The target is a heavy-metal-associated domain-containing protein from a Kiritimatiellia bacterium.

Target sequence: MMKFTPKTLIFMVSLIAASTGCYRNDTRTLVFDVPALRSQACSDSLQNAMKMIDGVQTVEADLAQGKLTVTFDGLKLGIKNVEYVILGAGFDVNGSPGVASAKAQLPPECR

Starting nanobody, numbered sequentially along the chain: DVQLVESGGGLVQPGGSLRLSCAASESTISTYSLAWYRQGPGEQRELVAVINSKGSTKYADSVKGRFTISRDNAKNMVYLLMSNLRPEDTAVYYCNRYYMGPWGQGTQVTVSS

Predicted starting complex, target first:
């Protein structure tokens, strides 16, 4: 968008938007309940694990409420895939227990 | 469907090395994050190492510095080079793309005197 002149951008955006917007309508944003997500150290550990998933676009932590907001490409990932990364990093999510051996490796405040 | 088959396990003495292989039957694993997991007797299956489509890696603390995950996309292969093996590394090792399919049979690694 920023690489085109306004007039050229209008015509190019109309053609690009028709093809791009229609093809990418499975972007999903979901909130996961991660009770132990209460410090920056916990957020850093979890966000580092999320970087390993192709298809995750943004990851935002609410440390006050222990919630993780994940925006991802639904064509590449399902909700269960995202949950399994959180569990695999050792965090309980939406009432399911994190993997115990991974939890033991987290900072003590994240367990 | 991507089917992944683990091989290369065996009996090895402490301090020894093994290279595990994970062969894909499909032509394209290049777009997936691929991982090795292990499950010891009476334990949960745990993540050992992961490599993403861009080649970035992450390891469990218990194997960092001793194990190396790698991929060869041209051969549809993922490897786990295990060095300085300890009895605690005894487990069935599984290769899988990130929770996308059923677990295979795995390959047994036994580290014993």
């Amino acid at each position: 968008m920023m690489k085109f002149t306004p007039k050229t951008l209008i015509f190019m955006v109309s053609l690009i938007a028709a093809s791009t917007g229609c093809y990418r309508n499975d972007t999903r944003t979901l909130v996961f309940d991660v009770p132990a997500l209460r410090s920056q150290a916990c957020s850093d550990s979890l966000q580092n694990a999320m970087k390993m998933i192709d298809g995750v676009q943004t990851v935002e932590a609410d440390l006050a409420q222990g919630k993780l907001t994940v925006t991802f490409d639904g064509l590449k990932l399902g909700i269960k895939n995202v949950e399994y990364v959180i569990l695999g990093a050792g965090f309980d999510v939406n009432g399911s227990p994190g993997v115990a051996s991974a939890k033991a490796q987290l900072p003590p405040e994240c367990r | 469907d991507v089917q992944l088959v683990e091989s290369g396990g065996g009996l090895v003495q402490p301090g020894g090395s093994l290279r595990l292989s994970c062969a894909a039957s499909e032509s394209t694993i290049s777009t997936y994050s691929l991982a090795w997991y292990r499950q010891g007797p009476g334990e949960q299956r745990e993540l050992v190492a992961v490599i993403n489509s861009k080649g970035s890696t992450k390891y469990a603390d218990s194997v960092k510095g001793r194990f190396t995950i790698s991929r060869d996309n041209a051969k549809n292969m993922v490897y786990l080079l295990m060095s300085n093996l300890r009895p605690e590394d005894t487990a069935v090792y599984y290769c899988n793309r990130y929770y996308m399919g059923p677990w295979g049979q795995g390959t047994q690694v036994t580290v014993s005197s």

All structures and binding effects described here are computed predictions, not measurements.

The first variant combines S33Q in CDR1 with Y98F in CDR3. The starting nanobody has no reliable placement on the target, so neither old residue has known partners. Where these mutations are made, predicted affinity slips. The placement stays uncertain, leaving no contacts to explain why.

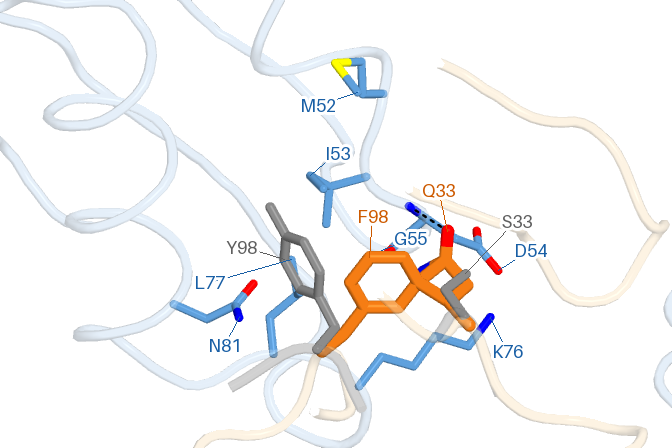
S33Q and Y98F near target Met52, Ile53 and Asp54, with old side chains in gray, new ones in orange and target residues in blue. These views use one predicted model apiece and draw its polar contacts as dashes; the text counts only contacts that most of the models share.

Next, Y98F is paired with S53F in CDR2, again without defined contacts to begin from. The resulting complex is likely looser than with the running best, still the starting design. It too is unresolved. Both variants remove the Tyr98 hydroxyl, but neither tests that change alone.

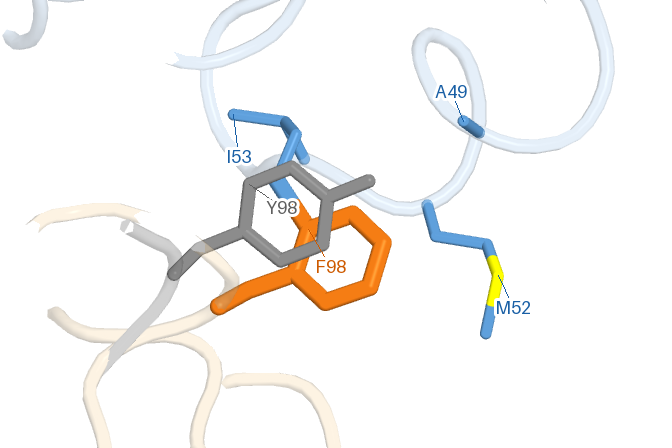
Y98F with target Ala49, Met52 and Ile53.

I51F and S53R enlarge two CDR2 residues, neither with an assignable partner. The prediction: a worse binder. Adding an aromatic ring and a positive charge yields no dependable binding mode, and the cause is unclear.

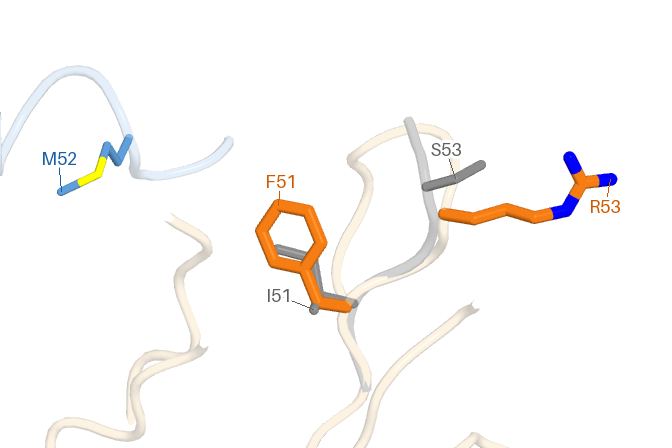
S53R and I51F with target Met52.

S33R and S53N replace two serines, likewise unplaced, with larger polar residues. For this variant, computed affinity declines. There is still no interface to interpret, and the starting design stays.

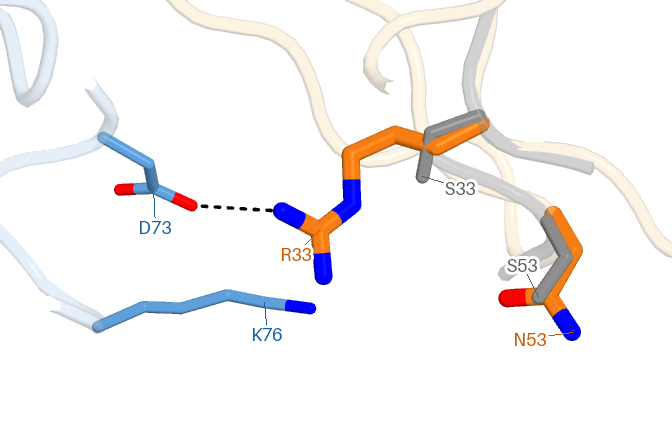
S33R and S53N with target Asp73 and Lys76.

K58L changes a CDR2 lysine with no established contacts. Our model suggests that it enhances recognition of the target. The nanobody now has a definite placement, with Leu58 against Ala49 and Met52 on a target helix. This nonpolar patch probably accepts leucine more readily than a charged side chain. K58L becomes the running best.

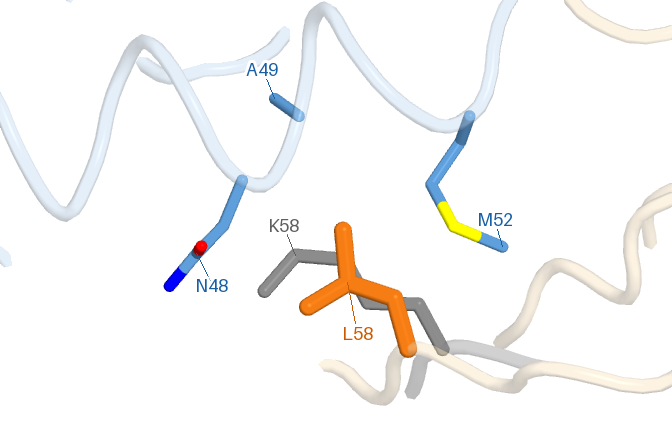
K58L with target Asn48, Ala49 and Met52.

Y98N shortens a CDR3 tyrosine that hydrogen-bonds to the backbone of target Ala49 and rests against Met52, Ile53 and Val85. Bearing this substitution, the binder is expected to bind with about unchanged strength. Asn98 keeps only Ile53, and binder Tyr99 loses target Val85. However, binder Ser33 and Ser53 gain hydrogen bonds to target Asp54, and binder Ser56 meets target Met52, which may offset the losses. Tyr98 is retained.

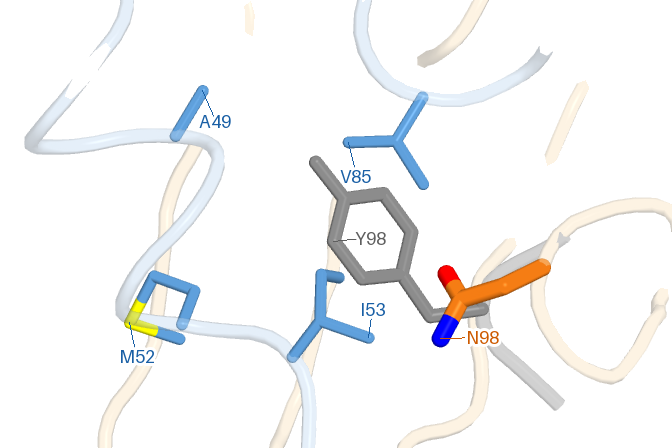
Y98N with target Ala49, Met52, Ile53 and Val85.

T57I in CDR2 comes with M100I in CDR3. Thr57 grazes target Met52, while Met100 lies against target Leu77 and Asn81. Where both mutations are made, predicted affinity climbs sharply. Ile57 remains peripheral, Ile100 trades Asn81 for target Ile53 while keeping Leu77, and binder Ser56 settles against Met52. A branched hydrocarbon plausibly fits well between those two aliphatic loop residues, though the mutations are not tested separately. Both are carried forward.

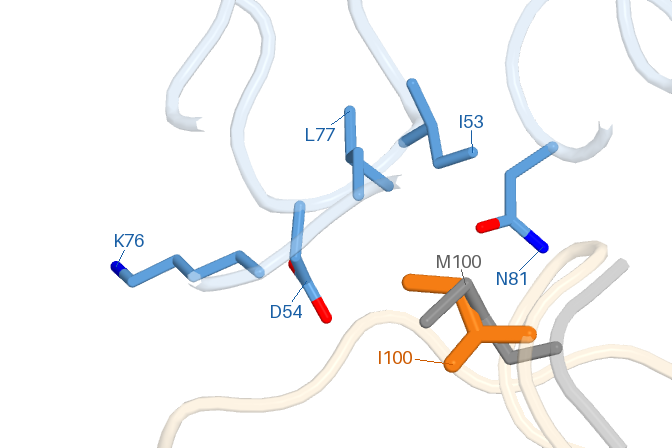
M100I with target Ile53, Leu77 and Asn81.

Y98R replaces the tyrosine that still bonds to the target's Ala49 backbone and contacts Met52, Ile53 and Val85. The complex with this variant is likely much looser than with the running best. The binder can no longer be placed reliably. Neutral asparagine was tolerated in the earlier background, so the trouble may be less the missing ring than a long, charged side chain among nonpolar residues.

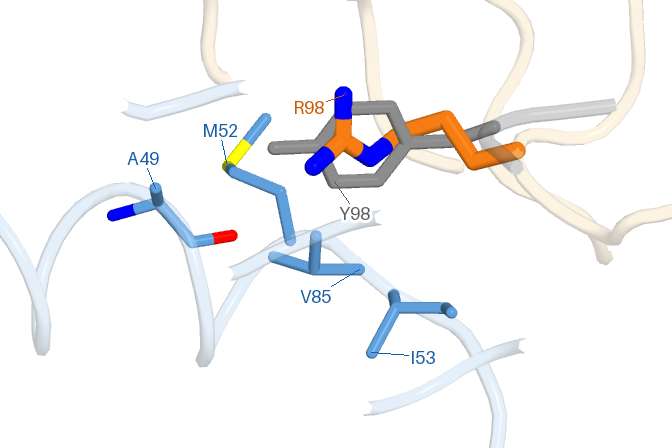
Y98R overlaid on the earlier pose, with target Ala49, Met52, Ile53 and Val85.

Y98G removes that same side chain, while I100L alters the residue touching target Ile53 and Leu77. The modelled result: a far worse binder, with no settled orientation. Glycine could leave a cavity and loosen CDR3, and leucine could fit differently, but their shares cannot be separated.

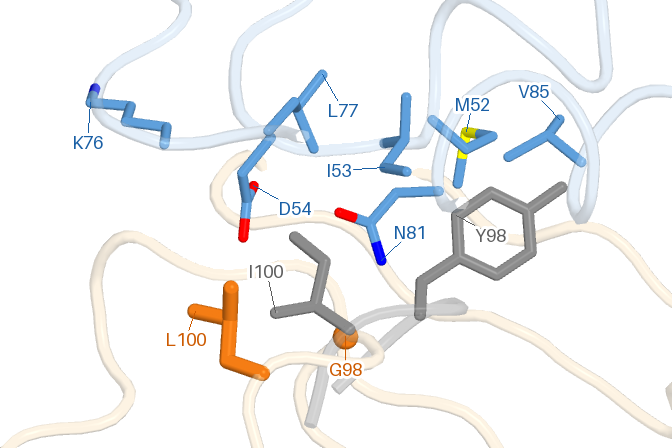
Y98G and I100L overlaid on the earlier pose, with target Met52, Ile53, Leu77 and Val85.

N52H and L58Y both lie in CDR2. Binder Asn52 contacts target Met52, and Leu58 now contacts target Asn48 and Met52. For this variant, predicted affinity declines steeply. Its placement is uncertain; perhaps two new rings crowd the methionine that the smaller residues accommodate.

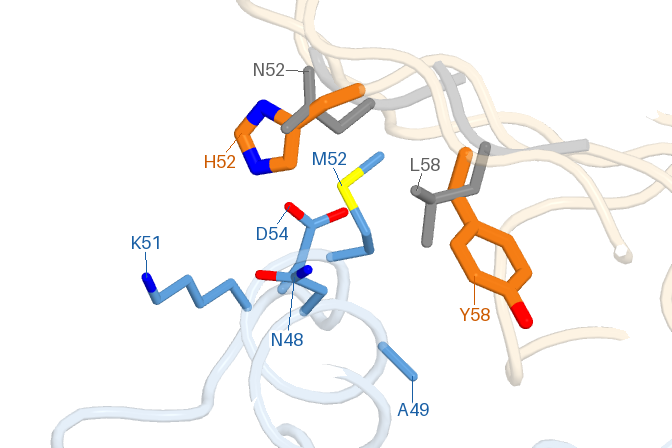
N52H and L58Y with target Asn48, Ala49 and Met52.

S33T and N52S are more conservative. Ser33 hydrogen-bonds to the backbone of target Met52 and engages Asp54 through both its hydroxyl and its backbone, while binder Asn52 leans on Met52. Our model suggests that the pair greatly hinders recognition of the target. Thr33 preserves those hydrogen bonds, but Ser52 hardly reaches the methionine. The lost packing may matter, although it seems little to account for so large a drop.

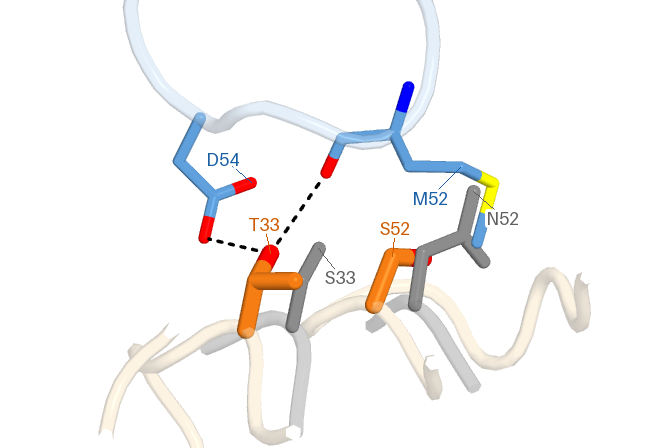
S33T and N52S with target Met52 and Asp54.

I51D and S56R introduce opposite charges into CDR2, where Ile51 only brushes target Met52 and Ser56 sits against it. Bearing these substitutions, the binder is predicted to bind with roughly unchanged strength. Asp51 stays marginal, and Arg56 keeps the methionine contact but approaches the like charge of target Lys51. Any benefit from the longer side chain may be cancelled by repulsion. Neither mutation is kept.

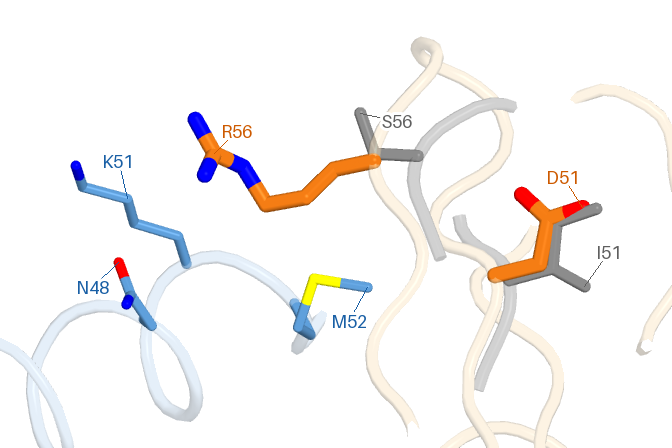
S56R and I51D with target Asn48, Lys51 and Met52.

Y32R changes a CDR1 residue at the fringe of target Asp54, and N52F changes the asparagine against target Met52. Where they are made together, computed affinity falls heavily. No trustworthy arrangement remains. Phenylalanine may be too bulky at position 52, as histidine may have been, though Arg32 could also contribute.

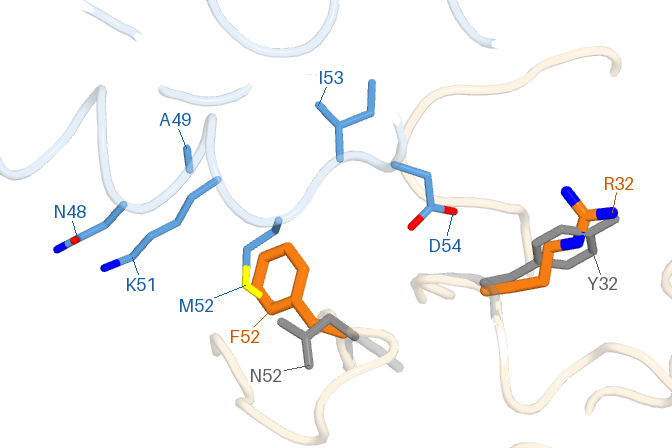
N52F and Y32R overlaid on the earlier pose, with target Lys51, Met52 and Asp54.

K54G removes a CDR2 lysine with no persistent target contact, and I100L again replaces the isoleucine against target Ile53 and Leu77. This complex is likely far looser than with the running best. Gly54 makes no steady contact either, while Leu100 loses Ile53 and touches Leu77 and Asn81, as methionine did. That points to the value of reaching Ile53, although glycine might also unsettle CDR2.

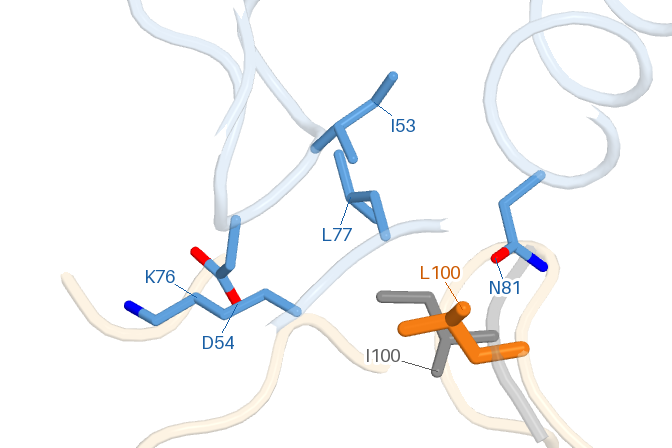
I100L with target Ile53, Leu77 and Asn81.

N52I alone replaces the asparagine beside target Met52 with a hydrophobic residue of similar size. The prediction: a much worse binder, without a well-defined position on the target. This isolates the sensitivity of position 52. Since variants with smaller, larger and similarly sized replacements all suffer, asparagine's particular shape and amide may be what counts, possibly by organizing CDR2.

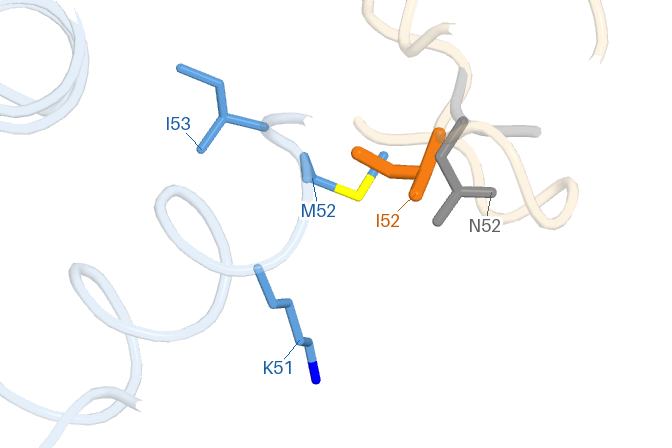
N52I overlaid on the earlier pose, with target Lys51, Met52 and Ile53.

T31K and Y32K change two CDR1 residues that only skim target Asp54. For this variant, predicted affinity improves. Both lysines remain at the edge and form no salt bridge, so direct contacts do not explain the gain. Longer-range attraction to the aspartate is plausible. Both mutations are kept.

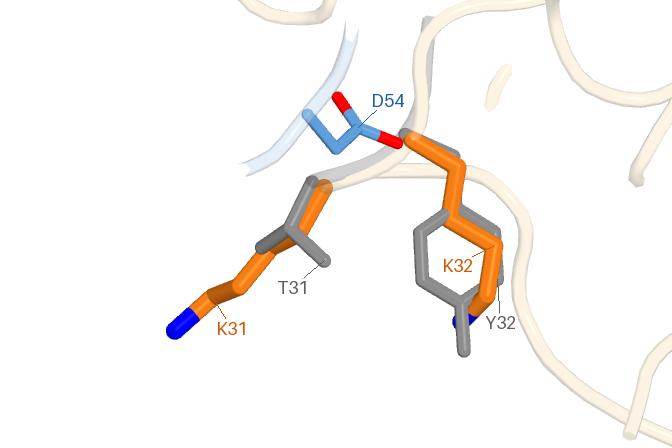
T31K and Y32K with target Asp54.

The best design overall therefore carries T31K, Y32K, T57I, K58L and M100I. It has a confidently modelled interface and is predicted to bind far better than the starting nanobody.

Its sequence: DVQLVESGGGLVQPGGSLRLSCAASESTISKKSLAWYRQGPGEQRELVAVINSKGSILYADSVKGRFTISRDNAKNMVYLLMSNLRPEDTAVYYCNRYYIGPWGQGTQVTVSS

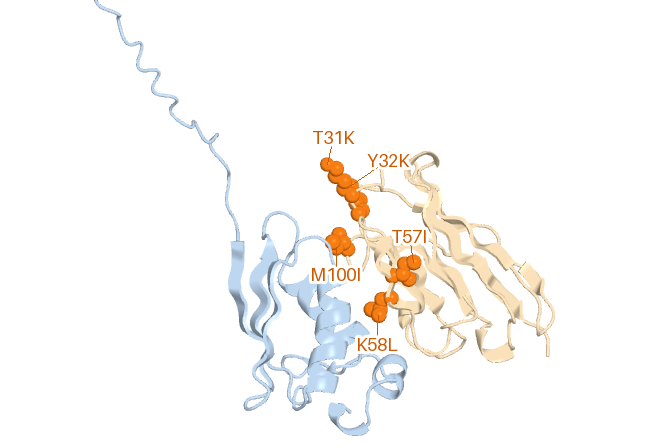
The final complex, with the target in pale blue, the binder in pale orange and side chains that differ from the start as orange spheres.

The predictions favor a binder that covers the target's nonpolar patch around Met52 and places polar groups at its edge. Binder Val50, Asn52, Ser56 and Leu58 surround that methionine, with asparagine preferred at 52 and leucine over lysine at 58. In CDR3, Tyr98 covers target Met52, Ile53 and Val85 and bonds to the Ala49 backbone. Tyr99 lies against target Tyr84, Val85 and Gly88, with a backbone hydrogen bond to Asn81. Isoleucine appears to suit position 100 by spanning target Ile53 and Leu77.

Target Asp54 takes hydrogen bonds from binder Ser33 and a salt bridge from Arg97, and the lysine pair at 31 and 32 is favored nearby. Framework residues extend the modelled interface, though none was varied: binder Gln44 meets target Val99 and Ala100, Glu46 bonds to Ser101, and Asp61 meets Gln105.

The predictions argue most directly against isoleucine at binder position 52 and arginine at 98. From paired mutations, they also caution against other replacements of Asn52, glycine at 98, leucine at 100 and extra bulk around target Met52. Hydrophobicity alone seems insufficient here: each side chain also needs a shape that fits.